Substitutions in a minibinder against a PadR family regulator

The target was a PadR family transcriptional regulator from Actinomycetes, possibly a single domain of it.

Target sequence: MPDVNLTPHTQTLLRALLGQGVDIGQRSVVLTEGLYGLDLSRRTELPNGTLFPILERLRQAGWVERYWEQDAIAEAEGRPRRRFYRISPKGAVLAPQALAEAGAAAPATSRPGRARPGLAGGTGE

Starting minibinder, 67 residues: SARRLVRYVERQGDPFEAIDLIEDIEENGGWRKMGFSRREQRELERLYRKYKREALREEEEEEEEEQ

In silico complex, binder last:
């Protein structure tokens, strides 16, 4: 059973943390250095209020690590230190598996002869 | 300098900037030790609450569209 509930927003965030959808050379950087929270918001197009709870949930489950950038970098750029988020070793194993399982489960809702209130043909009224 | 950091966060207008700064201050021994006045603390906390409120409103709208 997964530690984490993979809502569509969580799936989007995990794909970004796994470096999916970027150039191959940049994927290694994403996996090793992670992404700053604002960059995650920009890449996923998710609002900050959506991202923050998911990041915390993933961190508590041990799928995501967070760390402070080096002081020297922030001082050189004249800005506050940033918190970076990257996939953990546990998350690197579990997240691709969970994403594959979520994708496999989605098509089952269209089986003939089965009706779901609120899901039939997008007429949830 | 604390003043410069507050102005940077105000200029960016993103809750992650305020959250990161606030958490850094709290983890490093407190607002006074990091050189932030009580006024600057209140200013950053107000900005954070404003952006958090706006982000929650956006999330509610997106959930309705996804339905």
């Amino acid at each position: 059973m997964p530690d984490v509930n993979l809502t569509p927003h969580t799936q989007t965030l995990l794909r970004a943390l796994l470096g999916q959808g970027v150039d191959i050379g940049q994927r290694s950087v994403v996996l090793t250095e992670g992404l700053y929270g604002l960059d995650l918001s920009r890449r996923t197009e998710l609002p900050n209020g959506t991202l923050f709870p998911i990041l915390e949930r993933l961190r508590q489950a041990g799928w995501v690590e967070r760390y402070w950038e080096q002081d020297a970098i922030a001082e050189a750029e004249g800005r506050p230190r940033r918190r970076f988020y990257r996939i953990s070793p546990k998350g690197a194993v579990l997240a691709p598996q969970a994403l594959a399982e979520a994708g496999a489960a989605a098509p089952a809702t269209s089986r003939p002869g089965r009706a779901r209130p609120g899901l039939a043909g997008g007429t949830g009224e | 300098s604390a003043r410069r950091l507050v102005r940077y966060v105000e200029r960016q207008g993103d809750p992650f900037e305020a959250i990161d700064l606030i958490e850094d201050i709290e983890e490093n021994g407190g607002w006074r030790k990091m050189g932030f006045s009580r006024r600057e603390q209140r200013e950053l906390e107000r900005l954070y609450r404003k952006y958090k409120r706006e982000a929650l409103r956006e999330e509610e709208e997106e959930e309705e569209e996804e339905q």

The site on the target included a helical patch around Leu38, Asn48 and Phe52, strands carrying Arg66, Trp68 and Arg83, and loops around Pro47 and Pro80. All structures, and all judgments of stronger, weaker or unchanged binding, came from computation rather than measurement. Each candidate was made from and compared with the best design so far, called the template. The first template, the starting design, could not be placed reliably on the target.

1. The binder's asparagine 28 was changed to serine and glutamate 58 to histidine, with no known contacts for either original residue. Predicted binding was weaker. This candidate could not be placed reliably either, so no contacts explained the result.

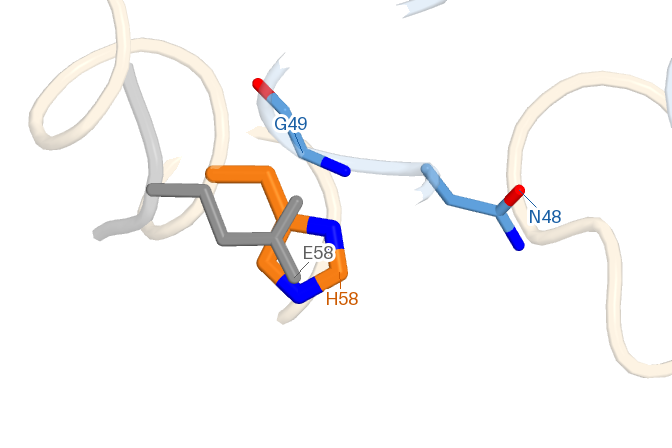
Glutamate 58 to histidine near target Asn48 and Gly49, with the old side chain gray, the new one orange and target residues blue. The close-ups each come from a single predicted structure, whose polar contacts are dashed; the text goes by what most predictions agree on, which may be fewer bonds.

2. Aspartate 14 to asparagine and glutamate 59 to alanine also replaced residues with unknown contacts. The pair was computed to be favorable, and this candidate became the template. A defined binding mode appeared, with Ala59 in helix 3 against target Pro47 and the loop residue Asn14 grazing target Tyr36, Leu38 and Asn48. Removing two carboxylates may have eased the approach to these uncharged residues.

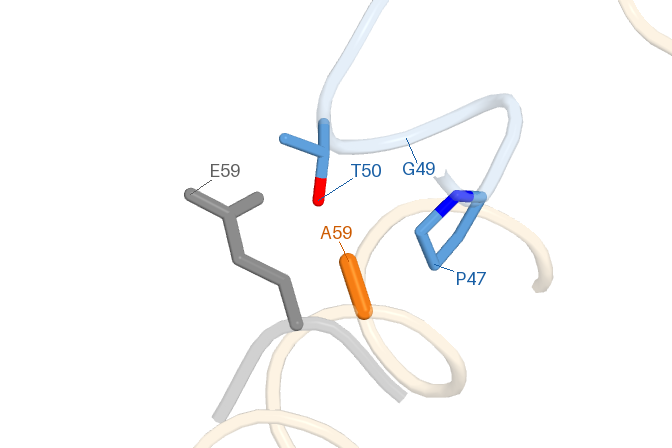
Glutamate 59 to alanine, with target Pro47, Gly49 and Thr50.

3. Aspartate 20 to tyrosine and leucine 21 to isoleucine altered helix 2. Asp20 had contacted target Trp68, Arg82 and Arg83, hydrogen bonding to the Arg83 backbone, while Leu21 had rested on target Pro80. The pair was predicted to be severely damaging. No reliable placement remained, perhaps because a bulky ring could not reproduce the short carboxylate's hydrogen bond.

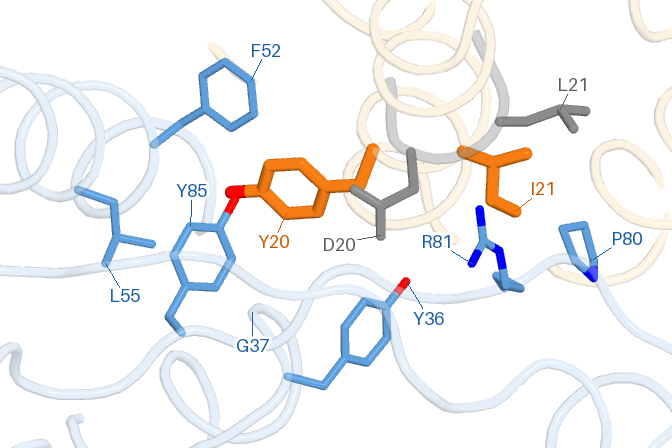
Aspartate 20 to tyrosine and leucine 21 to isoleucine, with target Tyr36, Phe52 and Pro80.

4. This candidate combined proline 15 to isoleucine, glutamate 17 to glutamine and glutamate 62 to lysine. Pro15 had brushed target Asn48 and Glu62 target Pro47, while Glu17 had hydrogen bonded to target Tyr36 and formed a salt bridge with Arg82. Predicted binding was stronger, and all three were carried forward. Ile15 packed against Asn48, Gln17 made only glancing contacts, and Lys62 lay on Pro47 and hydrogen bonded to the target's Glu45 backbone. Binder Leu5 and Glu58 also gained contacts, so better packing may have outweighed the lost polar interactions.

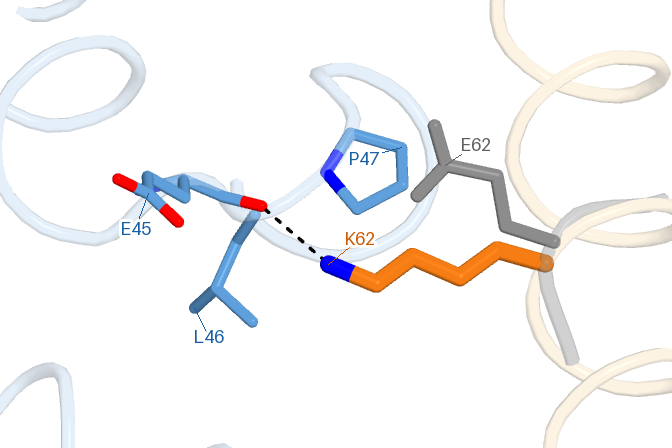
Glutamate 62 to lysine, with target Glu45, Leu46 and Pro47.

5. Leucine 5 to lysine came with glutamine 17 to glutamate. Leu5 in helix 1 had covered target Arg79 and Pro80, and Gln17 had skimmed target Tyr36 and Leu38. The combination was computed to be unfavorable. Glu17 regained its Tyr36 hydrogen bond, but Lys5 touched only Pro80 and binder Lys62 lost its backbone bond, losses that may have mattered more.

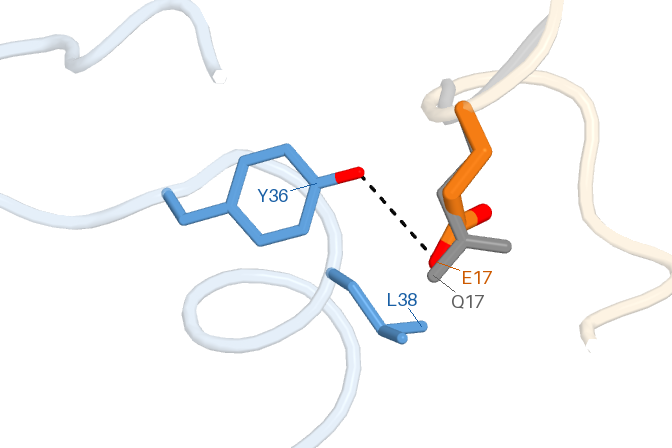
Glutamine 17 to glutamate, with target Tyr36 and Leu38.

6. Tyrosine 8 to arginine, phenylalanine 16 to arginine and alanine 59 to glycine spanned all three helices. Tyr8 had lain on target Arg79 and Pro80, Phe16 among target Gly37, Asn48, Leu51 and Leu55, and Ala59, by now, on target Gly49 and Thr50. Predicted binding was far weaker. The binding mode became uncertain, plausibly because a charge suited the leucine patch poorly, though the lost tyrosine or a helix-loosening glycine could have contributed.

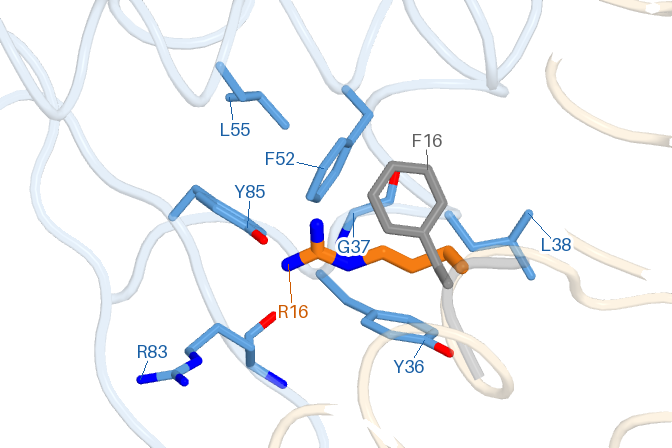
Phenylalanine 16 to arginine, with target Gly37, Phe52 and Leu55.

7. Leucine 5 to lysine was paired with lysine 62 to alanine. Leu5 had contacted target Arg79 and Pro80, and Lys62 target Glu45 and Pro47. These substitutions were predicted to be damaging. Lys5 again missed Arg79, and Ala62 only grazed target His9 and Thr50, probably being too short to reach the Pro47 loop.

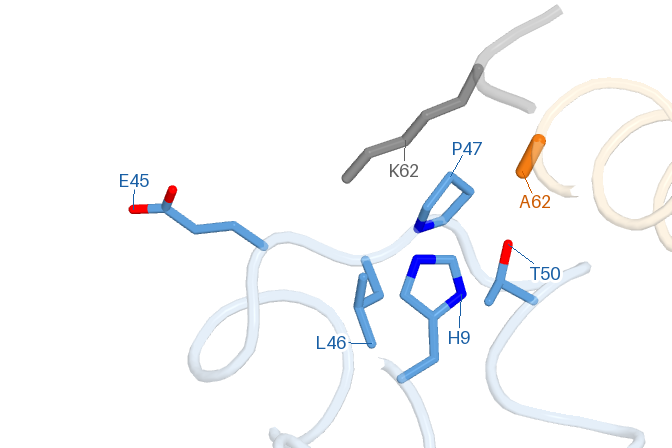
Lysine 62 to alanine, with target His9, Glu45, Pro47 and Thr50.

8. Aspartate 24 to glutamine and lysine 62 to methionine neutralized two charges. Asp24 had touched target Trp68 and formed a salt bridge with Arg81, while Lys62 had bonded to the target's Glu45 backbone. The result was computed to be highly unfavorable. The binder had no dependable position, possibly because neither replacement could supply the original charged interaction.

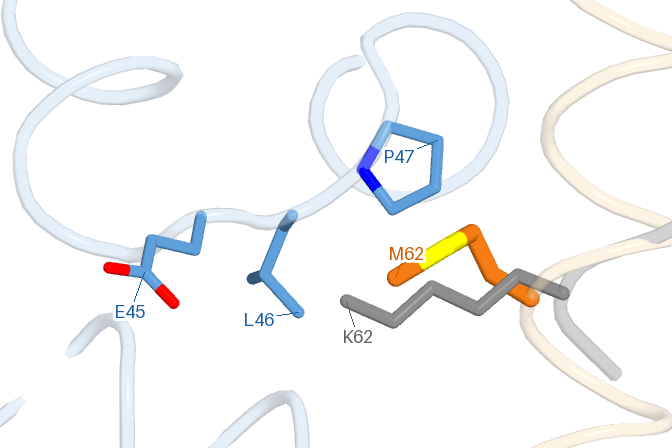
Lysine 62 to methionine, with target Glu45, Leu46 and Pro47.

9. Helix 2 received aspartate 20 to phenylalanine, glutamate 27 to phenylalanine and asparagine 28 to tryptophan. Asp20 had bonded to the target's Arg83 backbone, Glu27 had paired with that arginine's charge and hydrogen bonded to target Trp68, and Asn28 had brushed target Arg81. Predicted binding was much weaker. No credible complex emerged, suggesting that aromatics were poor replacements for acids on this basic surface.

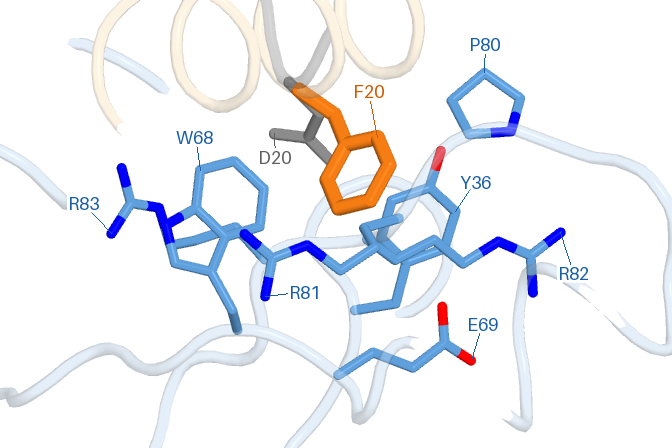
Aspartate 20 to phenylalanine, with target Trp68, Arg82 and Arg83.

10. Leucine 5 to lysine was combined with isoleucine 15 to phenylalanine. Leu5 had rested on target Arg79 and Pro80, and Ile15 on target Asn48. The pair was predicted to be advantageous, and this candidate became the template. Phe15 kept Asn48 and reached target Phe52, while Lys5 held only Pro80 and binder Lys62 lost its backbone bond. Added aromatic packing may have offset those losses, although neither substitution was tested alone.

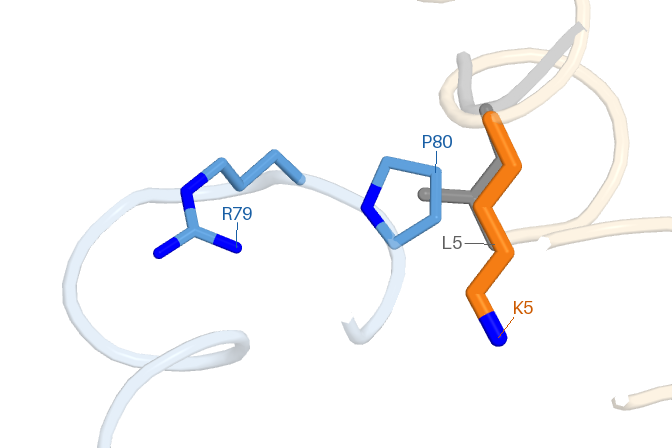
Leucine 5 to lysine, with target Arg79 and Pro80.

11. Tyrosine 8 to arginine accompanied glutamate 66 to glutamine. Tyr8 had covered target Arg79 and Pro80 and hydrogen bonded to Arg82, and Glu66 had hydrogen bonded to target His9. The substitutions were computed to be strongly unfavorable. The candidate could not be positioned with confidence, perhaps because the arginine-rich target loop repelled another arginine.

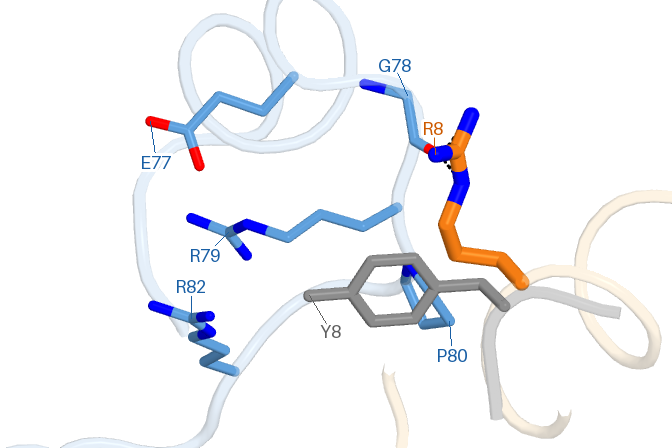
Tyrosine 8 to arginine, with target Arg79, Pro80 and Arg82.

12. This candidate carried phenylalanine 16 to serine, asparagine 28 to glutamate and glutamate 66 to glutamine. Phe16 had nestled among target Gly37, Asn48, Leu51, Phe52 and Leu55, Asn28 had grazed target Arg81, and Glu66 had bonded to target His9. Predicted binding was far weaker. Ser16 touched Phe52 and bonded to the target's Leu38 backbone, Glu28 gained a salt bridge with Arg81, and Gln66 scarcely reached His9. The new polar contacts apparently could not repay the lost packing and His9 bond.

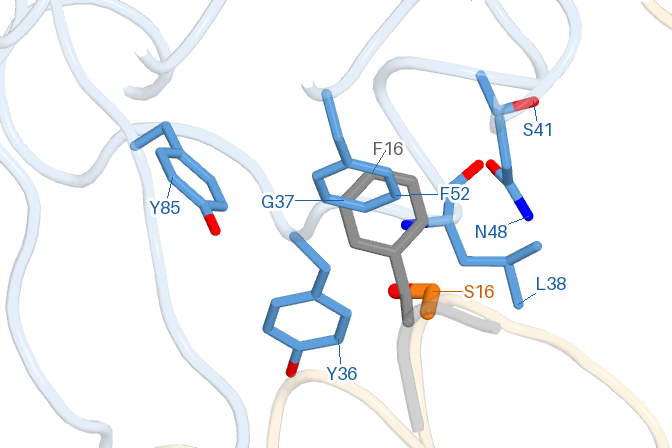
Phenylalanine 16 to serine, with target Gly37, Leu38, Asn48 and Phe52.

13. Asparagine 14 to tryptophan came with glutamate 27 to isoleucine. Asn14 had lain against target Leu38, while Glu27 had formed salt bridges with target Arg66 and Arg83 and a hydrogen bond with Trp68. The pair was predicted to be very damaging. Trp14 spread over target Leu38, Ser41 and Asn48, but Ile27 merely leaned on Trp68, so the lost polar network was a likely cause.

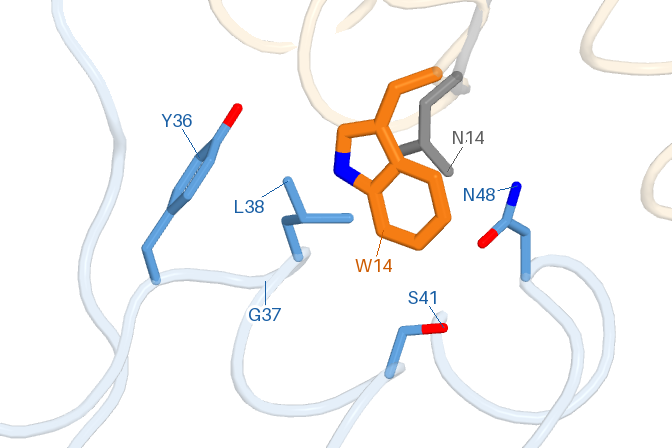
Asparagine 14 to tryptophan, with target Leu38, Ser41 and Asn48.

14. Aspartate 20 to serine and glutamate 58 to aspartate shortened two side chains. Asp20 had engaged target Trp68 and Arg83, and Glu58 target Pro47. The candidate was computed to be markedly unfavorable. Asp58 kept Pro47, whereas Ser20 retained only Trp68, and binder Tyr8 lost its bond to target Arg82. Serine was probably too short to hold the Arg83 backbone.

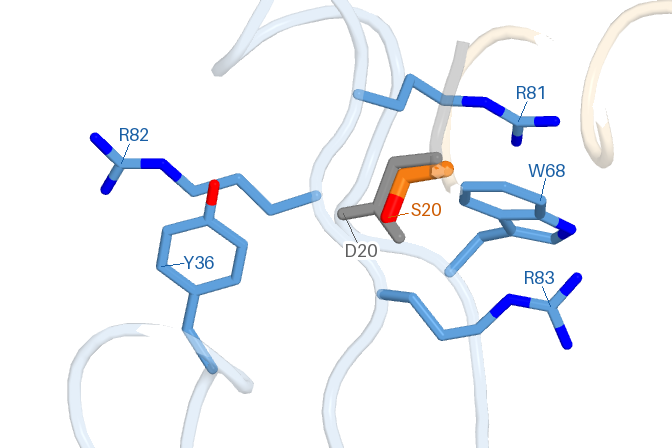
Aspartate 20 to serine, with target Trp68, Arg82 and Arg83.

15. Phenylalanine 16 to serine was paired with glutamate 58 to leucine. Phe16 had filled the target's hydrophobic patch, and Glu58 had rested on target Pro47. Predicted binding was much weaker. Ser16 contacted only target Phe52, and Leu58 hardly met Pro47. Together with candidate 12, this suggested that the ring mattered, although serine was never tried alone.

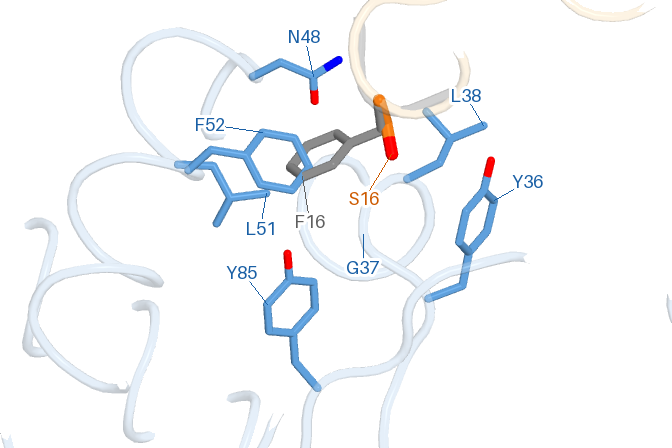
Phenylalanine 16 to serine, with target Asn48, Leu51 and Phe52.

16. Aspartate 20 to glutamate and aspartate 24 to glutamine lengthened two side chains beside target Trp68. Asp20 had bonded to the target's Arg83 backbone, and Asp24 had paired with target Arg81. The substitutions were predicted to be severely damaging. Both new residues kept their neighbors, but the backbone hydrogen bond and salt bridge were gone, suggesting that this surface required precise reach as well as charge.

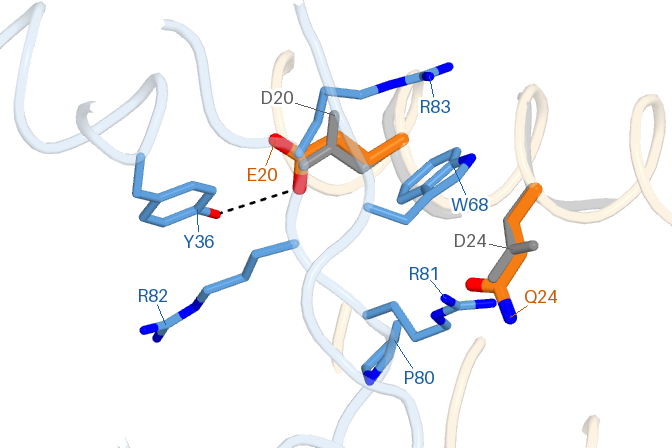
Aspartate 20 to glutamate and aspartate 24 to glutamine, with target Trp68, Arg81 and Arg83.

17. Asparagine 14 to lysine, phenylalanine 16 to tyrosine and lysine 62 to glutamate were made together. Asn14 had touched target Leu38, Phe16 the hydrophobic patch, and Lys62 target Leu46 and Pro47. The set was computed to be highly unfavorable. Lys14 only brushed target Asn48, while Glu62 lost Leu46 but gained a hydrogen bond to target Thr50. Tyr16 reached target Tyr36 and left Leu51 and Leu55, perhaps because its hydroxyl resisted burial.

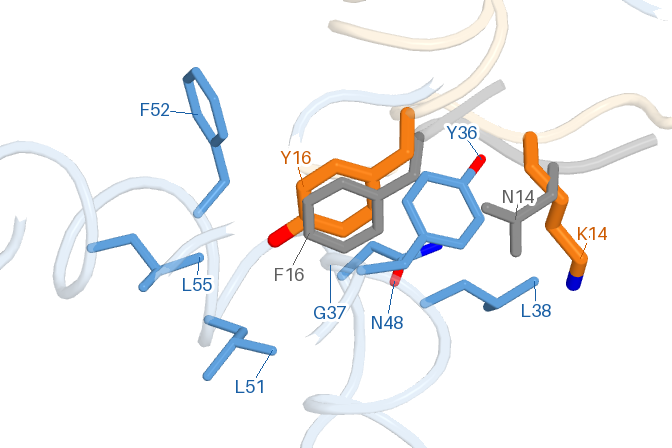
Phenylalanine 16 to tyrosine and asparagine 14 to lysine, with target Tyr36, Leu38, Leu51 and Leu55.

Candidate 10 was the best overall, with a confidently modelled interface and far stronger predicted binding than the start. It differed from the start at Lys5, Asn14, Phe15, Gln17, Ala59 and Lys62.

Final sequence: SARRKVRYVERQGNFFQAIDLIEDIEENGGWRKMGFSRREQRELERLYRKYKREALREAEEKEEEEQ

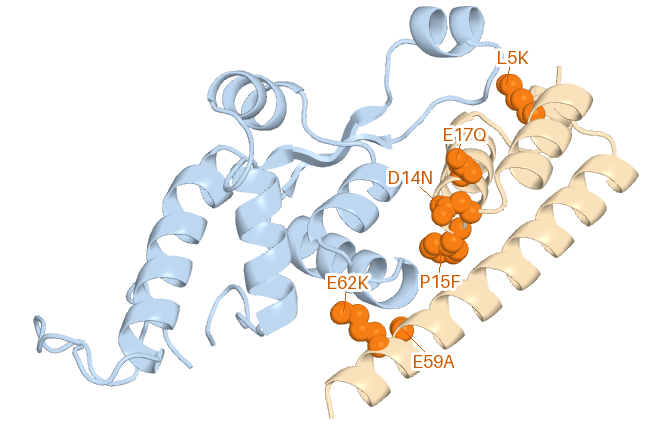
The final complex, with the target pale blue, the binder pale orange and side chains that differ from the start as orange spheres.

The predictions favored a binder whose helix 2 offered two kinds of chemistry. Near its start, Phe15, Phe16 and Ile19 gathered around target Phe52, with Phe16 reaching target Leu51 and Leu55. Farther along, acids met the target's Trp68 and nearby arginines: binder Asp20 held the Arg83 backbone, Asp24 paired with target Arg81, and Glu23 and Glu27 paired with target Arg66 and Arg83. On the flanks, the favored design placed Tyr8 and Leu21 on target Pro80, a neutral Asn14 on target Leu38, a small Ala59 against target Gly49 and Thr50, a long Lys62 along target Pro47, and Glu66 at target His9.

Because substitutions always came in groups, individual preferences remained inferences. The predictions most consistently favored keeping phenylalanine at binder position 16 and aspartate at 20, where even tyrosine and glutamate, respectively, appeared only in much poorer candidates. They also favored avoiding arginine at position 8 and uncharged residues at 24 and 27.